The starting design is an antibody Fv set against a largely helical patch of a DUF6879 domain-containing protein from Streptomycetaceae.

Target sequence: MSDPLPAAGGTYLDQEAYIADFERRFWNLGSEGFWKLERMQSYDEGDFPSWQALRRGDWEESLRLIEELRTEYEEYYGKISAAGFALHRVRVVERPIAPYIQWELHLLRTKYEYGERVSVLDATEIVGDETGGPLPELCVLGTEAVYVLDYTPAGAPNGAVRHTDPAMVTRARALIRRLHSAGEPLESYFRREVAELPPPRGV

Starting design: VH: QITLKESGPTLVKPTQTLTLTCTVSGFSVVVYTMNWIRQPPGKALEWLGVIFMSGTKVYNAAFMSRLTITKDNSKNQVVLTMNNMDPVDTATYYCARLGRGGGLDNEAYWGQGTLVTVSS VL: DIQMTQSPSSLSASVGDRVTITCKASQDVEEYLAWYQQKPGKAPKLLIYDASTRATGVPDRFSGSGYGTDFTFTISSLQPEDIATYFCQQYDDARKTFGQGTKLEIK

Predicted complex (target, then binder):
Amino acid sequence: MSDPLPAAGGTYLDQEAYIADFERRFWNLGSEGFWKLERMQSYDEGDFPSWQALRRGDWEESLRLIEELRTEYEEYYGKISAAGFALHRVRVVERPIAPYIQWELHLLRTKYEYGERVSVLDATEIVGDETGGPLPELCVLGTEAVYVLDYTPAGAPNGAVRHTDPAMVTRARALIRRLHSAGEPLESYFRREVAELPPPRGV
Amino acid sequence: QITLKESGPTLVKPTQTLTLTCTVSGFSVVVYTMNWIRQPPGKALEWLGVIFMSGTKVYNAAFMSRLTITKDNSKNQVVLTMNNMDPVDTATYYCARLGRGGGLDNEAYWGQGTLVTVSS
Amino acid sequence: DIQMTQSPSSLSASVGDRVTITCKASQDVEEYLAWYQQKPGKAPKLLIYDASTRATGVPDRFSGSGYGTDFTFTISSLQPEDIATYFCQQYDDARKTFGQGTKLEIK
């Protein structure tokens, strides 16, 4: 399948400009909500404590640190619920499940419990969408913006190309909505594929 | 009832490290971007830096070698640390949730400010 | 960094006068420009955001306009309580910057 989101017509934002632009829009999303597509099998999470524990090989500490986030998530997802919009996430998973993905699925399970609508999609199910290469890293904010996210080779955030054209935003949201519907709810996927996995080997 | 309160030493000697704490009530620092700004007596406001909801930090280039901003979400606090203080750093220091500059509402909330004097 | 240049640096006017202050950005900041009022010994108070939108509770005599690099702040009829220093601030970038301020005095 062809690339549904050509780069032409977008505005490049370096990482600092992207964060500022995102922050201005995120809390004012309407009923269309937030839609994210995660295609890469690893990100550099910087100084995020649970990810740092994973990198040290301390799986028990990594999981404990995820559990400590619940107080913050209660406030974060509580504000989102009060604002009247929803967060949708598609996580594309390649087999065998990478150590980063195994870790992230524990984190995403916690987000799912607090109301984030997380759908897991096996990479074999998007081969038709990827004839021109892997799907991009996408973040859609309601009707206002879509970001094609950029990452360094090491997986660290590296800015975005922003599109504000309503047609492009609608196309991007429709793509992620279709993939979200085709995937498996996170809780079901987690119980079947993740819960029985041994601790991951370091990243 | 939203309040931001800066606390810490009001007198610092040259070369010492300043640590100021912003204690927030009425909203959560988890879901808002937080800023530090200072104002030398009789002079313009100088933006020092920001910590985003994600924990990402961005600093004014003039201060980045000696400035650290952190937050403790469990205590609802934002902390400014500034090394190697000099008499020219004498200023009133504010923490703030800036309107449209890092928040999503039409209101800005500033602390009352704390005057820090750097003197022998 | 995006430099904000404010004009004039000080201004003296009579009650009832129309007052105009300008702010010029060194690069395009779209509408992401705020105006603040600061009275002596007080923290700044937000008056205008997104170049032209009045913050909650701000009187109609305060207004802003502009887009891109050139911005204007206007007090349509100066009141005695408007004695203050006024600042613009851009927030197009994560690195916020303020104008140097305009000190407004009553003749």
């Amino acid at each position: 399948m062809s690339d549904p989101l050509p780069a032409a017509g977008g505005t490049y934002l370096d990482q600092e400009a992207y964060i500022a632009d995102f922050e201005r829009r995120f809390w004012n999303l309407g009923s269309e909500g937030f839609w994210k597509l995660e295609r890469m099998q690893s990100y550099d999470e910087g100084d995020f404590p649970s990810w740092q524990a994973l990198r040290r090989g301390d799986w028990e500490e990594s999981l404990r640190l995820i559990e400590e986030l619940r107080t913050e998530y209660e406030e974060y997802y509580g504000k989102i619920s009060a604002a009247g919009f929803a967060l949708h996430r598609v996580r594309v998973v390649e087999r065998p499940i990478a150590p980063y993905i195994q870790w992230e699925l524990h984190l995403l399970r916690t987000k799912y419990e607090y109301g984030e609508r997380v759908s897991v999609l096996d990479a074999t199910e998007i081969v038709g969408d990827e004839t021109g290469g892997p799907l991009p890293e996408l973040c859609v904010l309601g009707t206002e913006a879509v970001y094609v996210l950029d990452y360094t080779p090491a997986g660290a955030p590296n800015g975005a190309v922003r599109h504000t054209d309503p047609a492009m935003v609608t196309r991007a949201r429709a793509l992620i909505r279709r993939l979200h519907s085709a995937g498996e709810p996170l809780e079901s996927y987690f119980r079947r594929e993740v819960a029985e996995l041994p601790p991951p080997r370091g990243v | 009832q939203i309040t931001l309160k800066e606390s810490g030493p009001t007198l610092v000697k040259p070369t010492q490290t300043l640590t100021l704490t912003c204690t927030v009530s009425g909203f959560s620092v988890v879901v808002y971007t937080m800023n530090w700004i200072r104002q030398p007596p009789g002079k313009a406001l100088e933006w020092l830096g920001v910590i985003f909801m994600s924990g990402t930090k961005v600093y004014n280039a003039a201060f980045m070698s000696r400035l650290t901003i952190t937050k403790d979400n469990s205590k609802n606090q934002v902390v400014l640390t500034m090394n190697n203080m000099d008499p020219v750093d004498t200023a009133t220091y504010y923490c703030a949730r800036l309107g449209r500059g890092g928040g999503l509402d039409n209101e800005a909330y500033w602390g009352q400010g704390t005057l820090v004097t750097v003197s022998s | 960094d995006i430099q904000m240049t404010q004009s004039p640096s000080s201004l003296s006017a009579s009650v009832g006068d129309r007052v105009t202050i300008t702010c010029k950005a060194s690069q395009d900041v779209e509408e992401y420009l705020a105006w603040y009022q600061q009275k002596p010994g007080k923290a700044p108070k937000l008056l205008i955001y997104d170049a032209s939108t009045r913050a909650t509770g701000v009187p109609d005599r305060f207004s802003g306009s502009g887009y891109g690099t050139d911005f204007t702040f206007t007090i349509s009829s100066l009141q005695p309580e408007d004695i203050a220093t006024y600042f613009c601030q851009q927030y197009d970038d994560a690195r916020k910057t303020f104008g140097q301020g305009t000190k407004l005095e009553i003749k």

All structures and effects described here come from computation, not experiment. Numbering is sequential along each chain.

The heavy-chain loops cover the target's I19, E23 and W27 and reach its E72, E75, Y76 and K79. The light chain meets target E16, R24 and R162. Each design is made from, and compared with, the best so far, called the parent sequence.

Heavy-chain L104 rests against target W27, so what follows from swapping L to I at position 104? Predicted affinity rises sharply, and this becomes the parent sequence. Isoleucine keeps W27 and adds target N28, while heavy-chain M53 and R100 gain contacts. Branching nearer the backbone may seat the loop better.

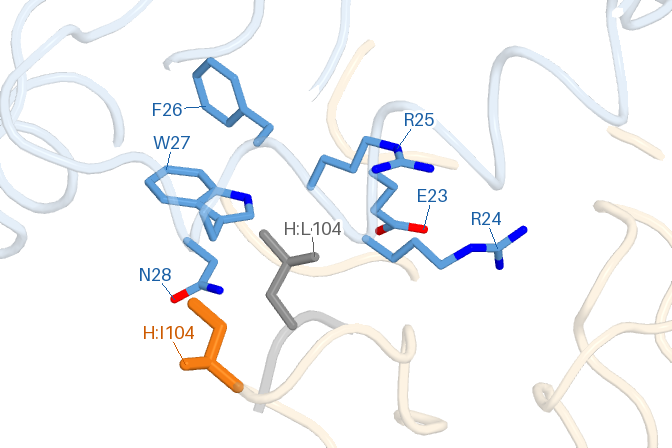
Heavy-chain L to I at position 104 near target W27 and N28, with the old side chain gray, the new orange and the target blue. Each close-up shows one of several predicted models, with close polar atoms joined by dashes; some don't hold up in repeat predictions, and the text doesn't count them.

Heavy-chain G102 grazes target R24 and N28, and light-chain E30 salt-bridges target R162. What about G to L at position 102 with E to D at position 30? Computed binding goes far down. No reliable pose emerges, so contacts cannot show which swap is responsible.

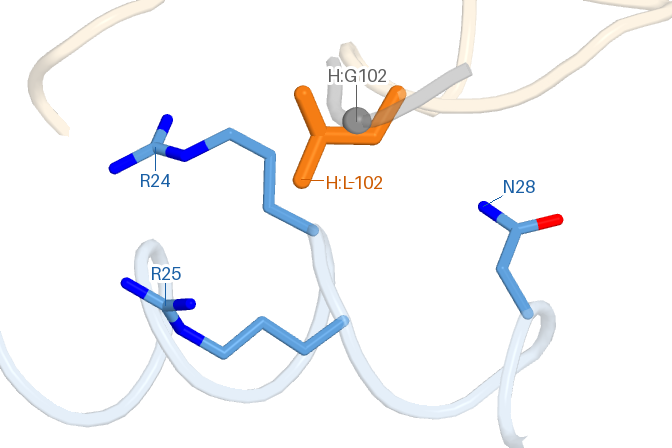
Heavy-chain G to L at position 102, with target R24, R25 and N28.

Heavy-chain V31 nestles among target W27, Y76 and K79. How does V to W at position 31 fare? It is predicted to impair binding severely. The binder cannot be confidently placed, perhaps because tryptophan overfills the space.

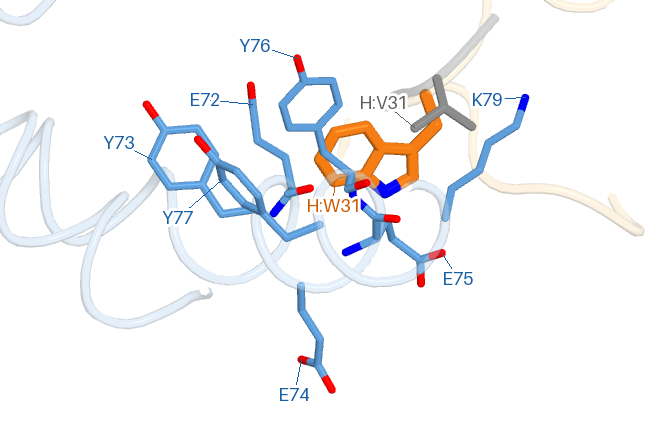
Heavy-chain V to W at position 31, overlaid on the parent pose near target Y76 and K79.

What happens with heavy-chain S to F at position 28, where serine brushes target E75? This design is expected to be a much weaker binder. Its pose is uncertain, but a bulky nonpolar ring may suit this acidic spot poorly.

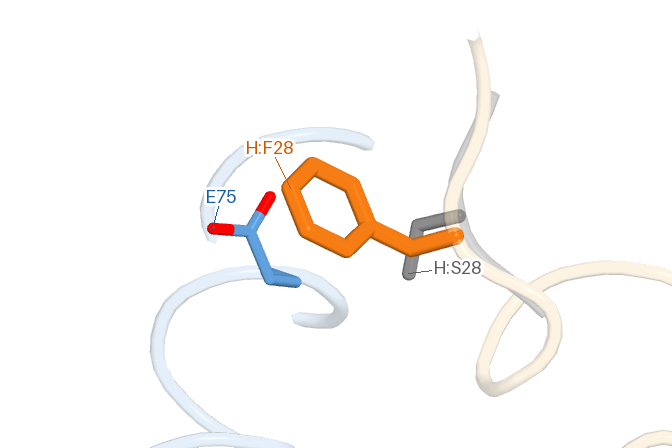
Heavy-chain S to F at position 28, with target E75.

Heavy-chain R100 lies against target E23, R24 and W27, pairing with E23 but sitting near the like-charged K79. What does R to L at position 100 do? The swap is predicted to be neutral and is not kept. Leucine only skims R24, so relief from repulsion may offset the lost contacts.

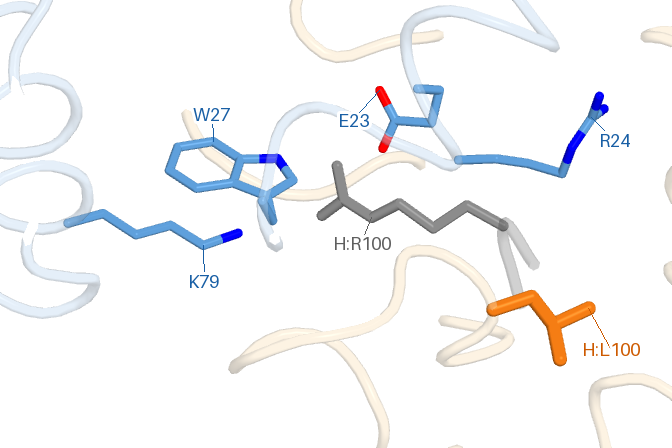
Heavy-chain R to L at position 100, with target E23, R24, W27 and K79.

Light-chain D92 holds target R24 by a salt bridge and a backbone hydrogen bond, while its neighbor D93 lies near target D14 and E16. What comes of D to L at position 92 with D to A at position 93? Computed binding goes up greatly, and both swaps join the parent sequence. Both new residues lightly touch target A20, and leucine also brushes R24. Removing charge near the target's acids plausibly outweighs the lost bridge, though neither swap is tested alone.

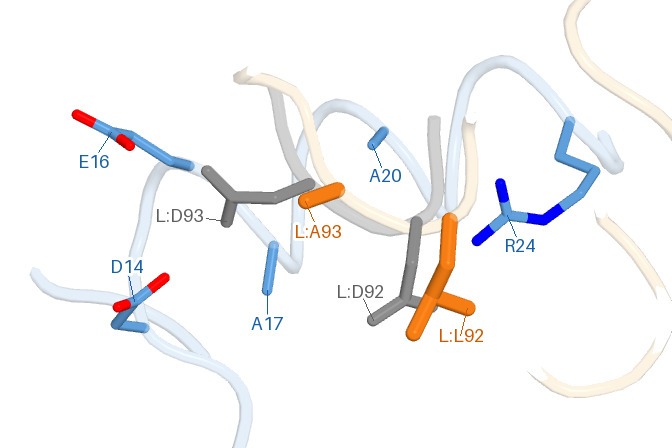
Light-chain D to L at position 92 and D to A at position 93, with target D14, E16, A20 and R24.

Light-chain R95 forms a salt bridge with target E16. How does R to N at position 95 compare? Predicted affinity falls steeply. Asparagine makes no lasting target contact, probably lacking both the reach and the charge.

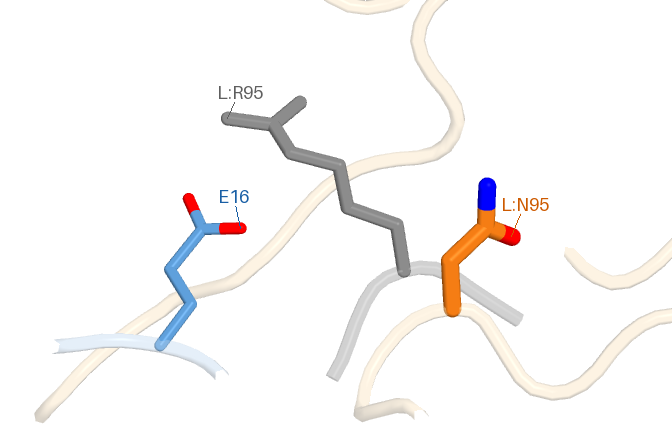
Light-chain R to N at position 95, with target E16.

Heavy-chain V30 touches target E72 and E75, and heavy-chain M53 touches target E23 and W27. What if V to R at position 30 accompanies M to F at position 53? The pair is predicted to be deleterious. Arginine salt-bridges E75 and phenylalanine adds target F22, F26 and Y76, but heavy-chain Y32 and N73 lose hydrogen bonds. The additions may come at their neighbors' expense.

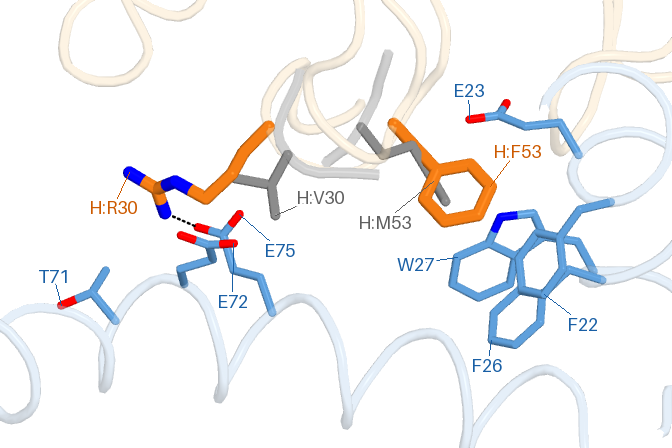
Heavy-chain V to R at position 30 and M to F at position 53, with target F26, W27 and E75.

Heavy-chain G102 now hydrogen-bonds through its backbone to target N28, and light-chain L92 skims target A20 and R24. Where do G to M at position 102 and L to Q at position 92 lead? The result is expected to be a far weaker binder. Without a dependable pose, the cause stays open.

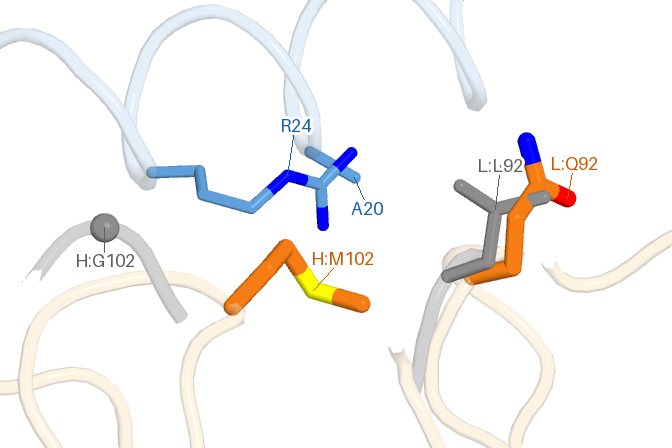
Heavy-chain G to M at position 102 and light-chain L to Q at position 92, overlaid on the parent pose near target A20 and R24.

Heavy-chain T33 hydrogen-bonds to target E23, and heavy-chain V58 leans on target E16. What about T to Q at position 33 with V to A at position 58? Together they are predicted to improve binding, and both are kept. The two contacts persist, heavy-chain F52 gains target A20, and heavy-chain R100 adds a backbone hydrogen bond to target R24. The pair may allow a snugger fit.

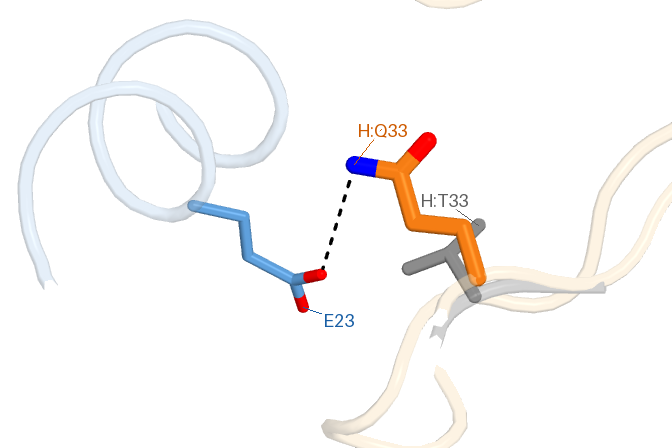
Heavy-chain T to Q at position 33, with target E23.

Heavy-chain V29 has no stable contact with the target. What does V to L at position 29 bring? Computed binding goes down sharply. Leucine also stays clear of the target, yet heavy-chain Y32 and R100 lose hydrogen bonds, suggesting that this position shapes the loop from within.

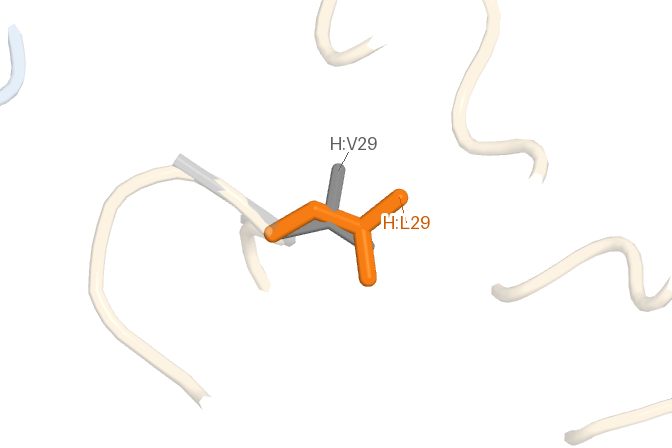
Heavy-chain V to L at position 29, with no target residue near enough to draw.

And heavy-chain V to M at position 31, where valine meets target W27, Y76 and K79? Predicted affinity falls. Methionine keeps those partners and adds target E75, but heavy-chain S28 and V30 stop packing against E75. As with tryptophan, extra size may be the trouble.

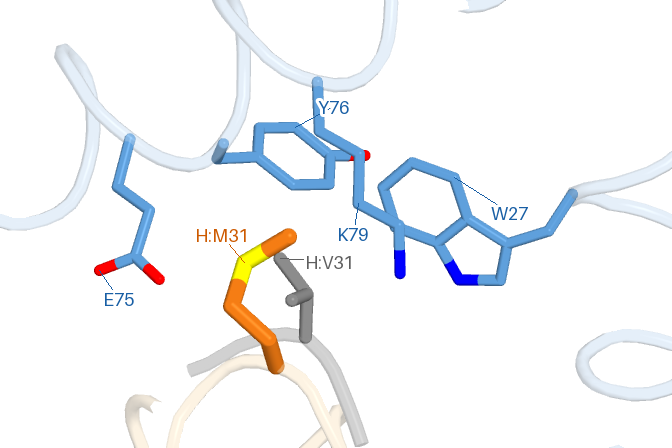
Heavy-chain V to M at position 31, with target W27, E75, Y76 and K79.

How does heavy-chain G to Y at position 102 turn out, given glycine's backbone bond to target N28? It is predicted to impair binding. That bond disappears, tyrosine only grazes target R24, W27 and K79, and heavy-chain R100 and I104 lose contacts. The loop probably relies on glycine's compactness or flexibility.

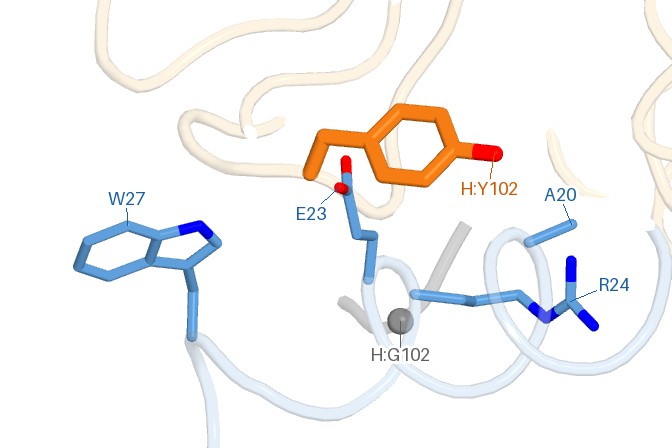
Heavy-chain G to Y at position 102, with the parent overlaid on the new pose near target E23, R24 and W27.

Heavy-chain Y32 hydrogen-bonds to target K79, and heavy-chain F52 covers target I19, A20 and E23. What follows from Y to E at position 32 with F to N at position 52? The pair is predicted to be strongly deleterious. No trustworthy pose results, though losing both aromatic rings may remove needed packing surface.

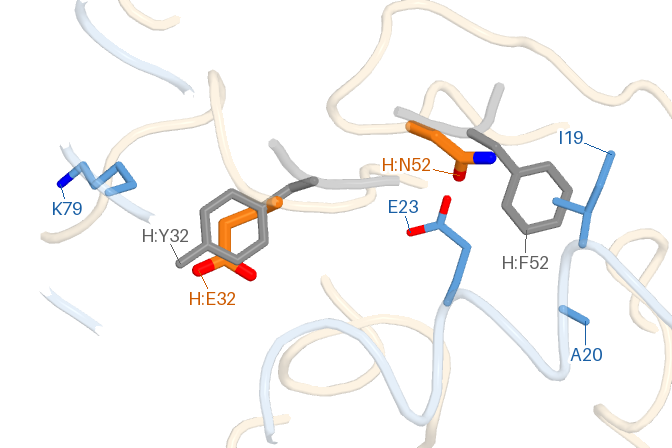
Heavy-chain Y to E at position 32 and F to N at position 52, with target I19, A20, E23 and K79.

Heavy-chain G101 just reaches target R24, and heavy-chain D105 salt-bridges target K79. What of G to Y at position 101 with D to Y at position 105? Predicted affinity falls a long way. The binder shifts and neither tyrosine holds the target, possibly reflecting crowding, the lost bridge or both.

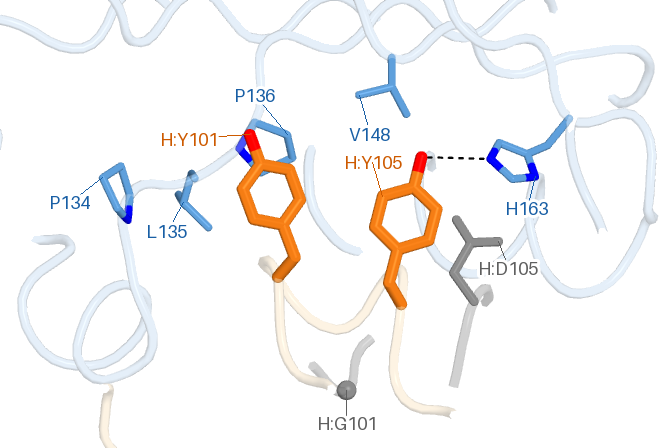
Heavy-chain G to Y at position 101 and D to Y at position 105, with the parent overlaid on the new pose near target P134, L135 and P136.

Heavy-chain S28 rests on target E75, and heavy-chain Q33 hydrogen-bonds to target E23. How do S to Y at position 28 and Q to R at position 33 fare? They are predicted to impair binding greatly. The pose is unresolved, echoing phenylalanine at position 28, although arginine may also contribute.

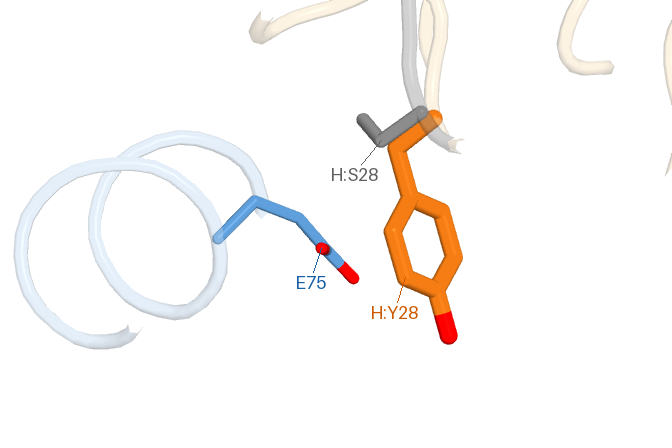
Heavy-chain S to Y at position 28, overlaid on the parent pose near target E75.

Heavy-chain A58 sits against target E16. What does A to I at position 58 do? Computed binding goes down markedly. Isoleucine still meets E16, but heavy-chain F52 loses target A20, suggesting that bulk here props the loop away.

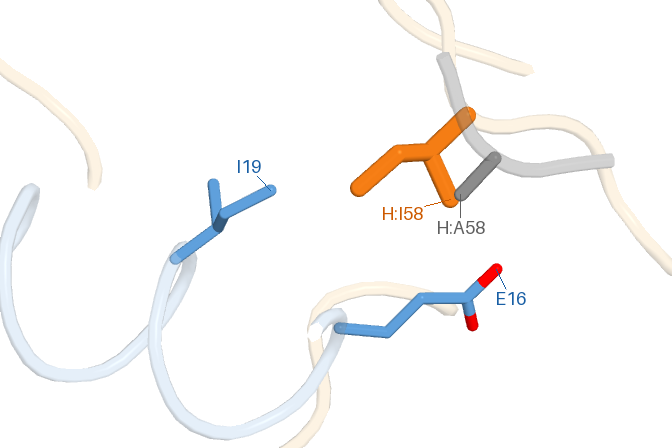
Heavy-chain A to I at position 58, with target E16 and I19.

The best design overall carries heavy-chain Q33, A58 and I104 with light-chain L92 and A93. Its interface is modelled confidently, and it is expected to be a much stronger binder than the start.

Final design: VH: QITLKESGPTLVKPTQTLTLTCTVSGFSVVVYQMNWIRQPPGKALEWLGVIFMSGTKAYNAAFMSRLTITKDNSKNQVVLTMNNMDPVDTATYYCARLGRGGGIDNEAYWGQGTLVTVSS VL: DIQMTQSPSSLSASVGDRVTITCKASQDVEEYLAWYQQKPGKAPKLLIYDASTRATGVPDRFSGSGYGTDFTFTISSLQPEDIATYFCQQYLAARKTFGQGTKLEIK

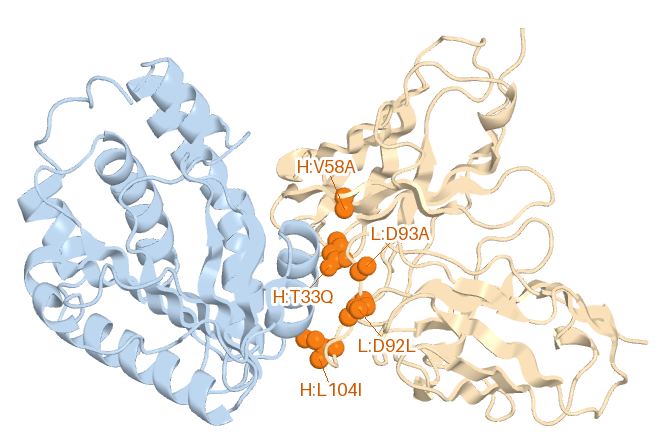
The final complex, with the target pale blue, the binder pale orange and side chains that differ from the start as orange spheres.

For this target, the predictions favor well-fitted hydrophobic side chains: heavy-chain V31, M53 and I104 around target W27, and heavy-chain F52 over target I19 and A20. They favor a positive light-chain R95 opposite target E16, a small residue at heavy-chain position 58 and, taken together, uncharged residues at light-chain positions 92 and 93. The preferred polar contacts join heavy-chain Q33 to target E23, heavy-chain Y32 and D105 to target K79, and the backbone of heavy-chain G102 to target N28. The predictions disfavor aromatic rings at heavy-chain position 28 and added bulk at heavy-chain positions 29, 31, 58 and 102, even when the larger side chain touches more of the target.